# Mutating a minibinder against a Thiomicrorhabdus Sel1 repeat protein

The target was a Sel1 repeat family protein from Thiomicrorhabdus, possibly a single domain of it, and the binder had 63 residues. All structures and effects on binding here came from prediction, not measurement, and are best read as informed guesses.

Target sequence: MKAPLKFFWLFCSMLVSSLVYADFDKGFDAYMAGNYQQAATQFTASANQGDVYSQVALGTMYLENRGLEVDQKKALNWFQKAADQGYPRAQLYVGLMYLEGEGVQQDFFTAINWLKKSALQGNPDAQYKLGLLIENGKGARKDRHEAKKWYGLSCGNQNQKGCDSFARLVEKK

Starting design: MLTEEQREELKEAFKEWLKTAKSPDSDDDDDDDDGFRSYFASNSIVDFLKRSKAKILERAAKQ

Computed backbone of the complex, before any changes:
């Protein structure tokens, strides 16, 4: 006994996936050609369908002043959607934007939460920034021991600033 | 200028870069302590694509 509904579901899933890839591909091709407004249009369509690559690309374009007028709030909104999907670059960017108050009111606590999510996935820049915040007691209790551990991880993931900060804290003790 | 195969390679590298959390190449000397905008400028799409395209073309030339 064959269930036509199961076959229809599988077919529809494949069709949707193809449409999402096509939108991102059009955005990438437009970007490579220097057609930045067209790239933004294509990335917006794909990003609205949930494509994380388009969400990060579009958020980045809102910060680059290239075909799109800079809009930090829109950039944060797109990065937030990608960060909610577990995308480590977006989690880093959301954390940094809260840290500096870019497009949103500065909030060290929120920044640490997002930076920690990215750092736990091995992002060396997030590990370094988290170490800085903990070392200076911004949004967290000051703790040089924990900061040194984050700097060590950052260094091990090839971030030279993490290495320099790790060495600095080792030299002090 | 890029072959179709090279464009697909660059596109896949771009998707991986958009997903991953790795730092820029080791010769990048941007100072993160200057703030978000300075960090972002050295990690832009344009700069990534320029570097990646150059690597693809350099590898092809060594063949």
């Amino acid at each position: 006994m064959k269930a036509p509904l199961k076959f229809f579901w599988l077919f529809c899933s494949m069709l949707v996936s193809s449409l999402v890839y096509a939108d991102f591909d059009k955005g990438f091709d437009a970007y490579m050609a220097g057609n930045y407004q067209q790239a933004a249009t294509q990335f917006t369509a794909s990003a609205n369908q949930g494509d994380v690559y388009s969400q990060v690309a579009l958020g980045t374009m809102y910060l680059e002043n290239r075909g799109l007028e800079v809009d930090q709030k829109k950039a944060l909104n797109w990065f937030q959607k990608a960060a909610d999907q577990g995308y480590p670059r977006a989690q880093l960017y959301v954390g940094l934007m809260y840290l500096e108050g870019e497009g949103v009111q500065q909030d060290f606590f929120t920044a640490i939460n997002w930076l920690k999510k990215s750092a736990l996935q091995g992002n060396p820049d997030a590990q370094y920034k988290l170490g800085l915040l903990i070392e200076n007691g911004k949004g967290a209790r000051k703790d040089r021991h924990e900061a040194k551990k984050w700097y060590g991880l950052s260094c091990g993931n090839q971030n030279q600033k993490g290495c320099d900060s790790f060495a600095r804290l080792v030299e002090k003790k | 200028m890029l072959t179709e195969e090279q464009r697909e390679e660059l596109k896949e590298a771009f998707k991986e870069w958009l997903k991953t959390a790795k730092s820029p190449d080791s010769d990048d000397d941007d100072d993160d302590d200057d703030g978000f905008r300075s960090y972002f400028a050295s990690n832009s799409i344009v700069d990534f694509l320029k570097r990646s395209k150059a690597k693809i073309l350099e590898r092809a030339a060594k063949q």

The starting design sat on the target with three helices. Helix 1 laid L10, K11, F14, K15 and L18 over a patch centred on target F24 and F28, while R7 and K11 formed salt bridges with target D29 and D25. Binder W17 and T20 hydrogen-bonded to target R89, and D32, in a long acidic loop, paired with target K161.

On helix 2, F36, Y39 and F40 covered a surface that included target L63, Y93 and L96. Helix 3 brought I45, V46 and L49 against target Y31 and its surroundings. Each step was compared with the parent, the best design up to that point.

## Step 1: D31V

The first mutation was D31V, and predicted binding held. In the binder's acidic loop, aspartate had only grazed target K161, and valine did the same. Neither the charge nor its nonpolar replacement appeared to matter, and the parent stayed.

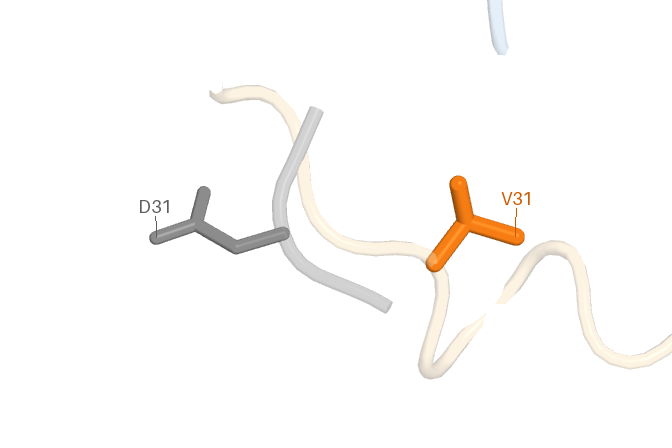
D31V, with the old binder laid onto the new pose and no target residue near enough to draw; in close-ups the old side chain is gray, the new one orange and target residues blue. The close-ups each come from a single predicted structure, whose polar contacts are dashed; the text goes by what most predictions agree on, which may be fewer bonds.

## Step 2: A21D

The A21D variant seemed, in the model, to bind about as strongly as the parent. This loop alanine had lightly touched target N123 and P124. Aspartate packed against target R89 and formed a salt bridge with it, but also approached the like charge of target D125. Attraction and repulsion may have cancelled, and the mutation was dropped.

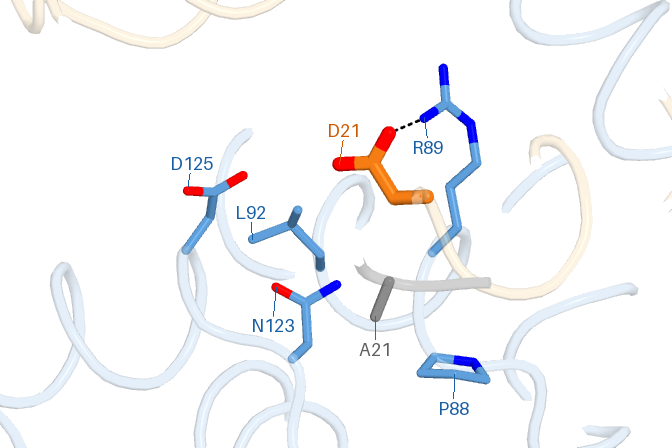
A21D beside target P88, R89, L92, N123 and D125.

## Step 3: D32S

With D32S, the complex was expected to form as readily as before. Serine gave up the loop's salt bridge to target K161 and found no lasting contact. An exposed ion pair competes with water and may be worth little. D32 was retained.

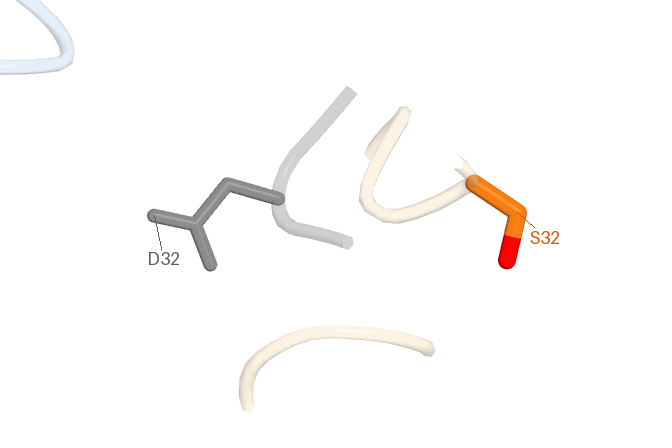
D32S, with the old binder laid onto the new pose and no target residue in range.

## Step 4: S44W

For S44W, the computed call was better. Serine, at the start of helix 3, had scarcely reached target E64, whereas tryptophan packed against both target L63 and E64. Binder V46 also gained a backbone hydrogen bond to target Y31, though F40 lost its packing on E64. Covering surface that serine had left open probably helped. This variant became the parent.

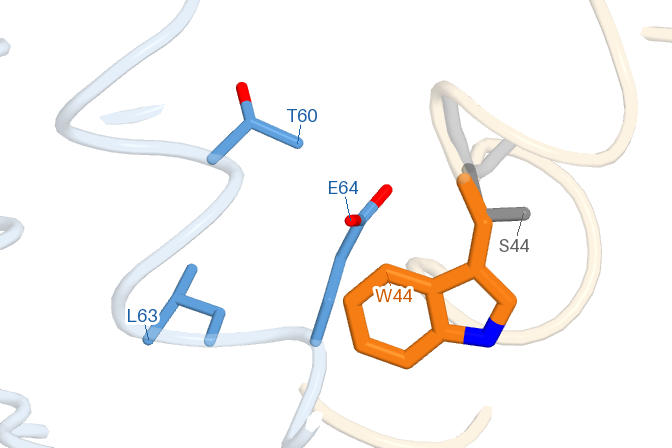
S44W with target T60, L63 and E64.

## Step 5: K11L

Variant K11L behaved as an improved binder in the prediction. On helix 1, lysine had lain across target F24 and F28 and formed a salt bridge with target D25. Leucine lost D25 but kept both rings, suggesting that this aromatic patch valued a fully nonpolar partner above the ion pair.

Elsewhere, binder Y39 gained packing on target Y93, and I45 lost it on target E64. K11L was carried forward alongside S44W.

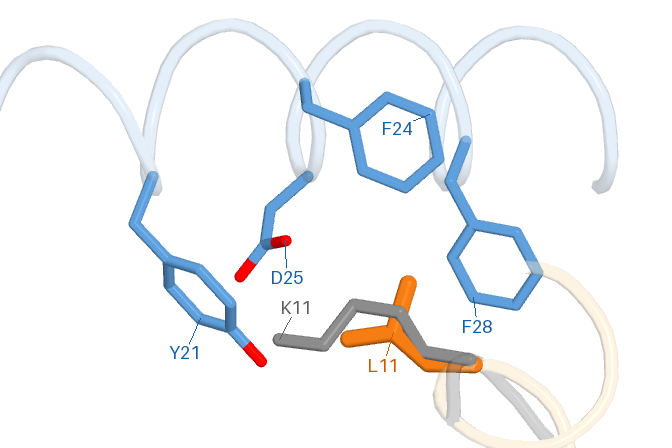
K11L with target Y21, F24, D25 and F28.

## Step 6: A21G+D33V

Next came A21G+D33V, for which modelled binding was unchanged. Glycine lost the backbone hydrogen bond that A21 made to target R89 in this parent. Further along the loop, valine packed on target Y128 and K161, where aspartate had had no stable partner.

Binder N43 gained a backbone hydrogen bond to R89, while D32 lost its bridge to K161 and V46 its hydrogen bond to target Y31. The exchange brought no net benefit, and neither mutation was kept.

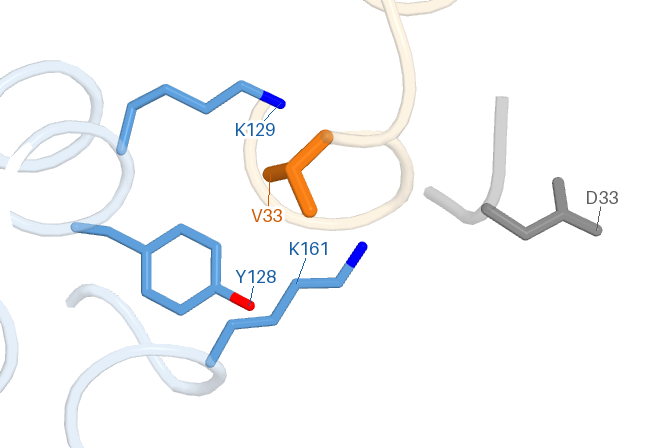
D33V near target Y128, K129 and K161, with the old binder laid onto the new pose.

## Step 7: V46Y

The V46Y variant was predicted to bind about as tightly as the parent. On helix 3, valine had packed against target Y31 and R66, with a backbone hydrogen bond to Y31. Tyrosine kept that bond and the R66 contact, and added a backbone hydrogen bond to target E64, but no longer packed on Y31. Binder D32 also lost its bridge to target K161. The larger ring apparently just traded contacts, so valine stayed.

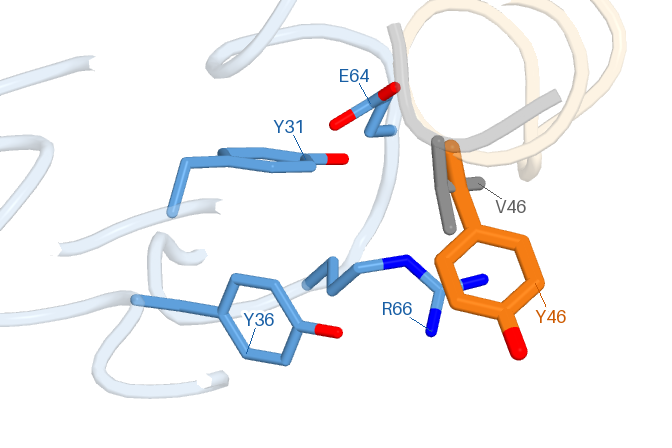
V46Y among target Y31, Y36, E64 and R66.

## Step 8: N43G+W44P

When the binder took on N43G+W44P, its complex was predicted to form more readily. Just before helix 3, asparagine had brushed target T60, R89 and Y93; glycine brushed target E64 and R66 instead. Proline kept tryptophan's packing on E64 but gave up target L63.

Binder R37 gained a salt bridge with target E102. Y39 moved its hydrogen bond from target D125 to Y93 and lost packing on L96, and V46 lost its hydrogen bond to target Y31.

Glycine permits unusual backbone angles and proline often suits a helix's first turn, so the pair may have settled the junction between helices 2 and 3. Neither mutation could be credited alone. Both joined K11L in the new parent.

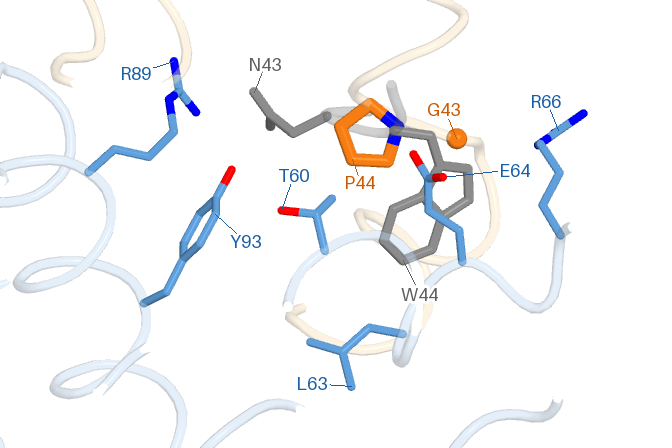
N43G+W44P with target T60, L63, E64, R66, R89 and Y93.

## Step 9: D33V

D33V on its own drew a computed call of no difference. In this parent, D33 was the loop residue bridging to target K161, and valine made no consistent contact. As at position 32, the bridge looked dispensable. The parent was unchanged.

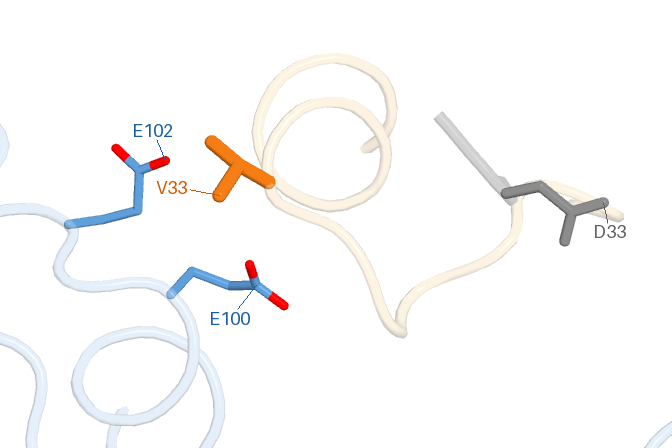
D33V near target E100 and E102, with the old binder laid onto the new pose.

## Step 10: F40Q

Variant F40Q was modelled as a compromised binder. The helix 2 phenylalanine had packed against target T60, L63 and Y93, while glutamine only skimmed target L63, Q72 and E102. Binder R37 lost packing on E102, and Y39 its hydrogen bond to Y93. A flexible polar chain was probably a poor substitute for a ring on this largely nonpolar surface. F40 remained.

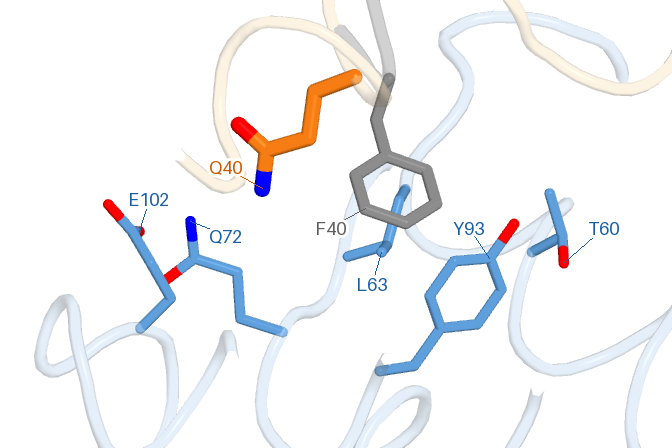
F40Q with target T60, L63, Q72, Y93 and E102.

## Step 11: A21G

The mutation examined here was A21G, and predicted binding stayed level. Alanine had made glancing contact with target R89, N123, P124 and D125. Glycine formed a backbone hydrogen bond to R89, and neighbouring binder K22 packed on P124. The loop seemed able to rearrange here at little cost or gain, and alanine was kept.

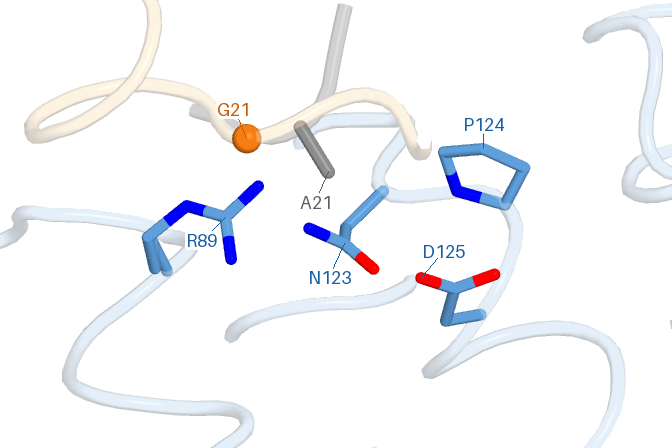
A21G with target R89, N123, P124 and D125.

## Step 12: T20I

The T20I variant appeared in the prediction to bind far less strongly than the parent. Threonine, just past helix 1, had packed on target P88. With isoleucine the complex could not be placed reliably, so no new contacts could be read. Losing the hydroxyl or adding bulk may have disturbed this turn, but the cause remained uncertain. The mutation was discarded.

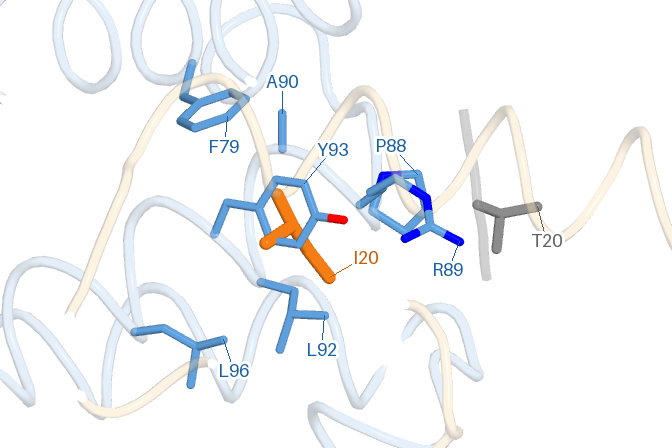
T20I laid onto the earlier design's pose, near target F79, P88, R89, A90, L92, Y93 and L96.

## Step 13: L11V

After L11V, the complex was expected to form less readily. Leucine had spanned target F24 and F28, but the shorter valine reached only F28. Binder K19 lost its main-chain hydrogen bond with target R89, and new packing of K19 on target Y53 and L49 on F28 did not compensate.

Together with step 5, this suggested that position 11 needed reach as well as nonpolar character. Valine's lower helix propensity may also have counted. Leucine stayed.

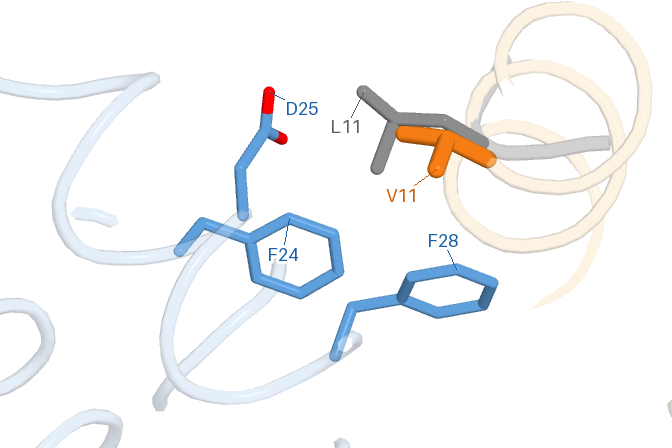
L11V with target F24, D25 and F28.

## Step 14: D30T

D30T was called even with the parent in the computation. The loop aspartate had been at the fringe of target K161, and threonine had no persistent contact. There was apparently little to lose, and the mutation was not adopted.

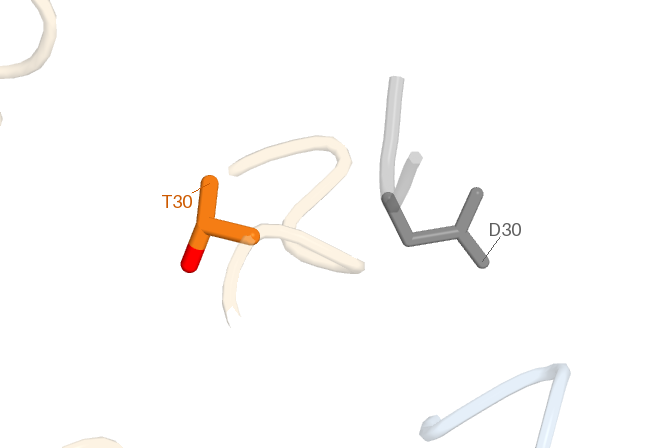
D30T, with the old binder laid onto the new pose and no target residue close enough to show.

## Step 15: F40H

Variant F40H behaved as a weaker binder in the model. Histidine still packed on target L63 but lost T60 and Y93, and binder R37 no longer packed on target E102. A smaller, more polar ring seemed unable to fill phenylalanine's place, so the parent stood.

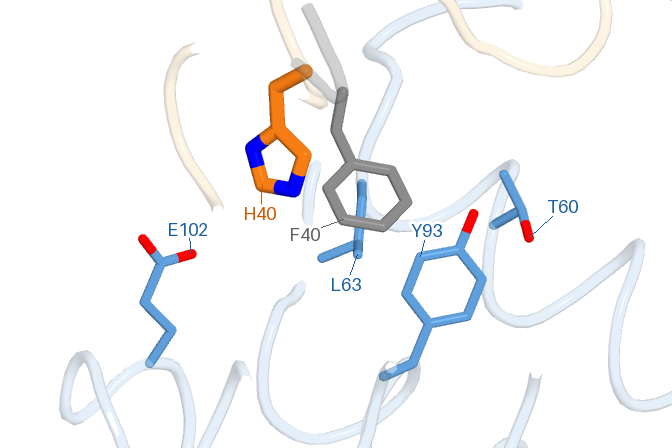
F40H with target T60, L63, Y93 and E102.

## Step 16: L10F+S23D

This step tested L10F+S23D, and predicted binding worsened sharply. On helix 1, phenylalanine packed against target F28 and M32, just as leucine had. In the loop, serine had lightly touched target N157 and Q158, whereas aspartate formed a salt bridge with target R89.

These contacts did not explain the drop. Crowding at position 10 or a displaced loop was possible, but neither mutation was tested alone. Both were dropped.

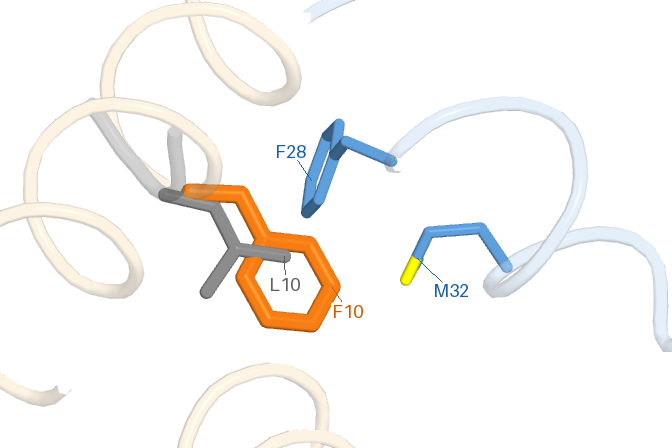
L10F against target F28 and M32.

## Step 17: A21G+D31F

The A21G+D31F variant seemed to match the parent in predicted affinity. Glycine retained only a faint contact with target R89. Phenylalanine packed on target L96 and D125, where D31 had had no steady partner. Any gain may have been offset by the cost of pinning a flexible loop, and the pair was not kept.

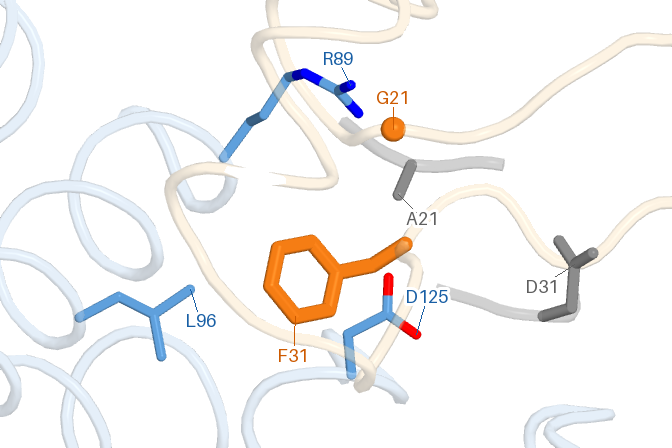
A21G+D31F with target R89, L96 and D125, the old binder laid onto the new pose.

## Step 18: F40N

With F40N, the modelled complex formed less readily. Asparagine held none of phenylalanine's contacts with target T60, L63 and Y93. Nearby, binder F36 lost packing on L63, R37 lost packing on target E102, and Y39 lost its hydrogen bond to Y93. As with glutamine and histidine, a smaller polar residue appeared to loosen helix 2 beyond the mutated site. F40 was retained.

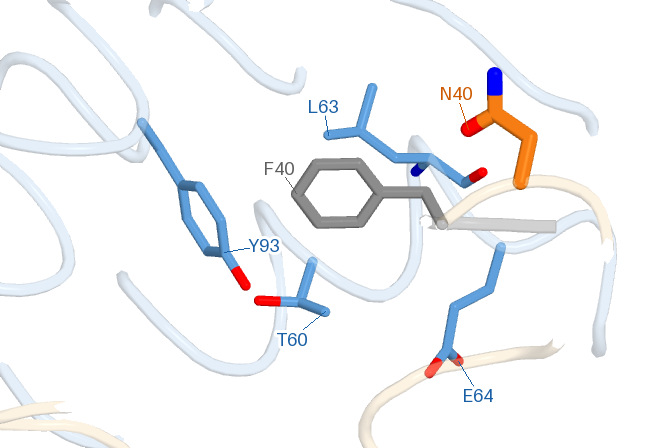
F40N with target T60, L63, E64 and Y93.

## The final design and what the target wants

The best design was the parent from step 8, which differed from the start by K11L+N43G+S44P. It was predicted to bind far better than the starting design, with a confidently modelled interface.

Final design: MLTEEQREELLEAFKEWLKTAKSPDSDDDDDDDDGFRSYFASGPIVDFLKRSKAKILERAAKQ

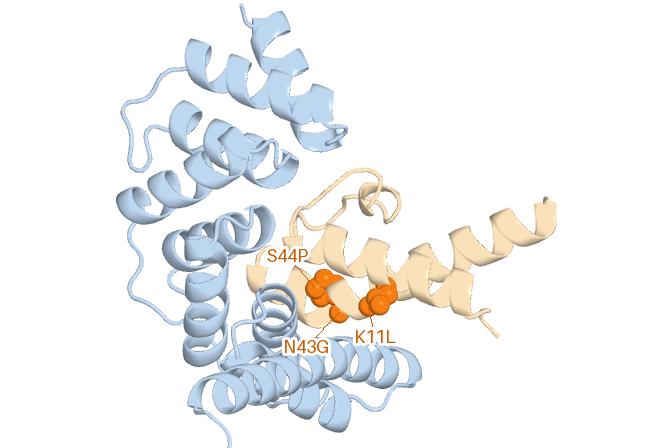
The whole final complex, with the target pale blue, the binder pale orange and the side chains that differ from the start as orange spheres.

The predictions favored nonpolar packing on two target surfaces. At target F24 and F28, binder position 11 did best with leucine, which reached both rings without carrying a charge. At target T60, L63 and Y93, position 40 did best with the large hydrophobic ring of phenylalanine. They also favored G43 with P44 leading into helix 3 beside target E64, and keeping threonine at position 20 against target P88.

Binder F14, L18, F36, Y39, I45 and L49 supplied further packing, W17 and K19 hydrogen-bonded to target R89, and R7 and R37 paired with target D29 and E102. None was mutated, so their roles rested on the modelled contacts alone.

The predictions argued against valine at binder position 11, smaller polar residues at 40, isoleucine at 20 and the combination L10F+S23D. Changes at 21 and 30 to 33, and tyrosine at 46, made little difference, and salt bridges from the binder's long loop offered no evident gain in predicted binding.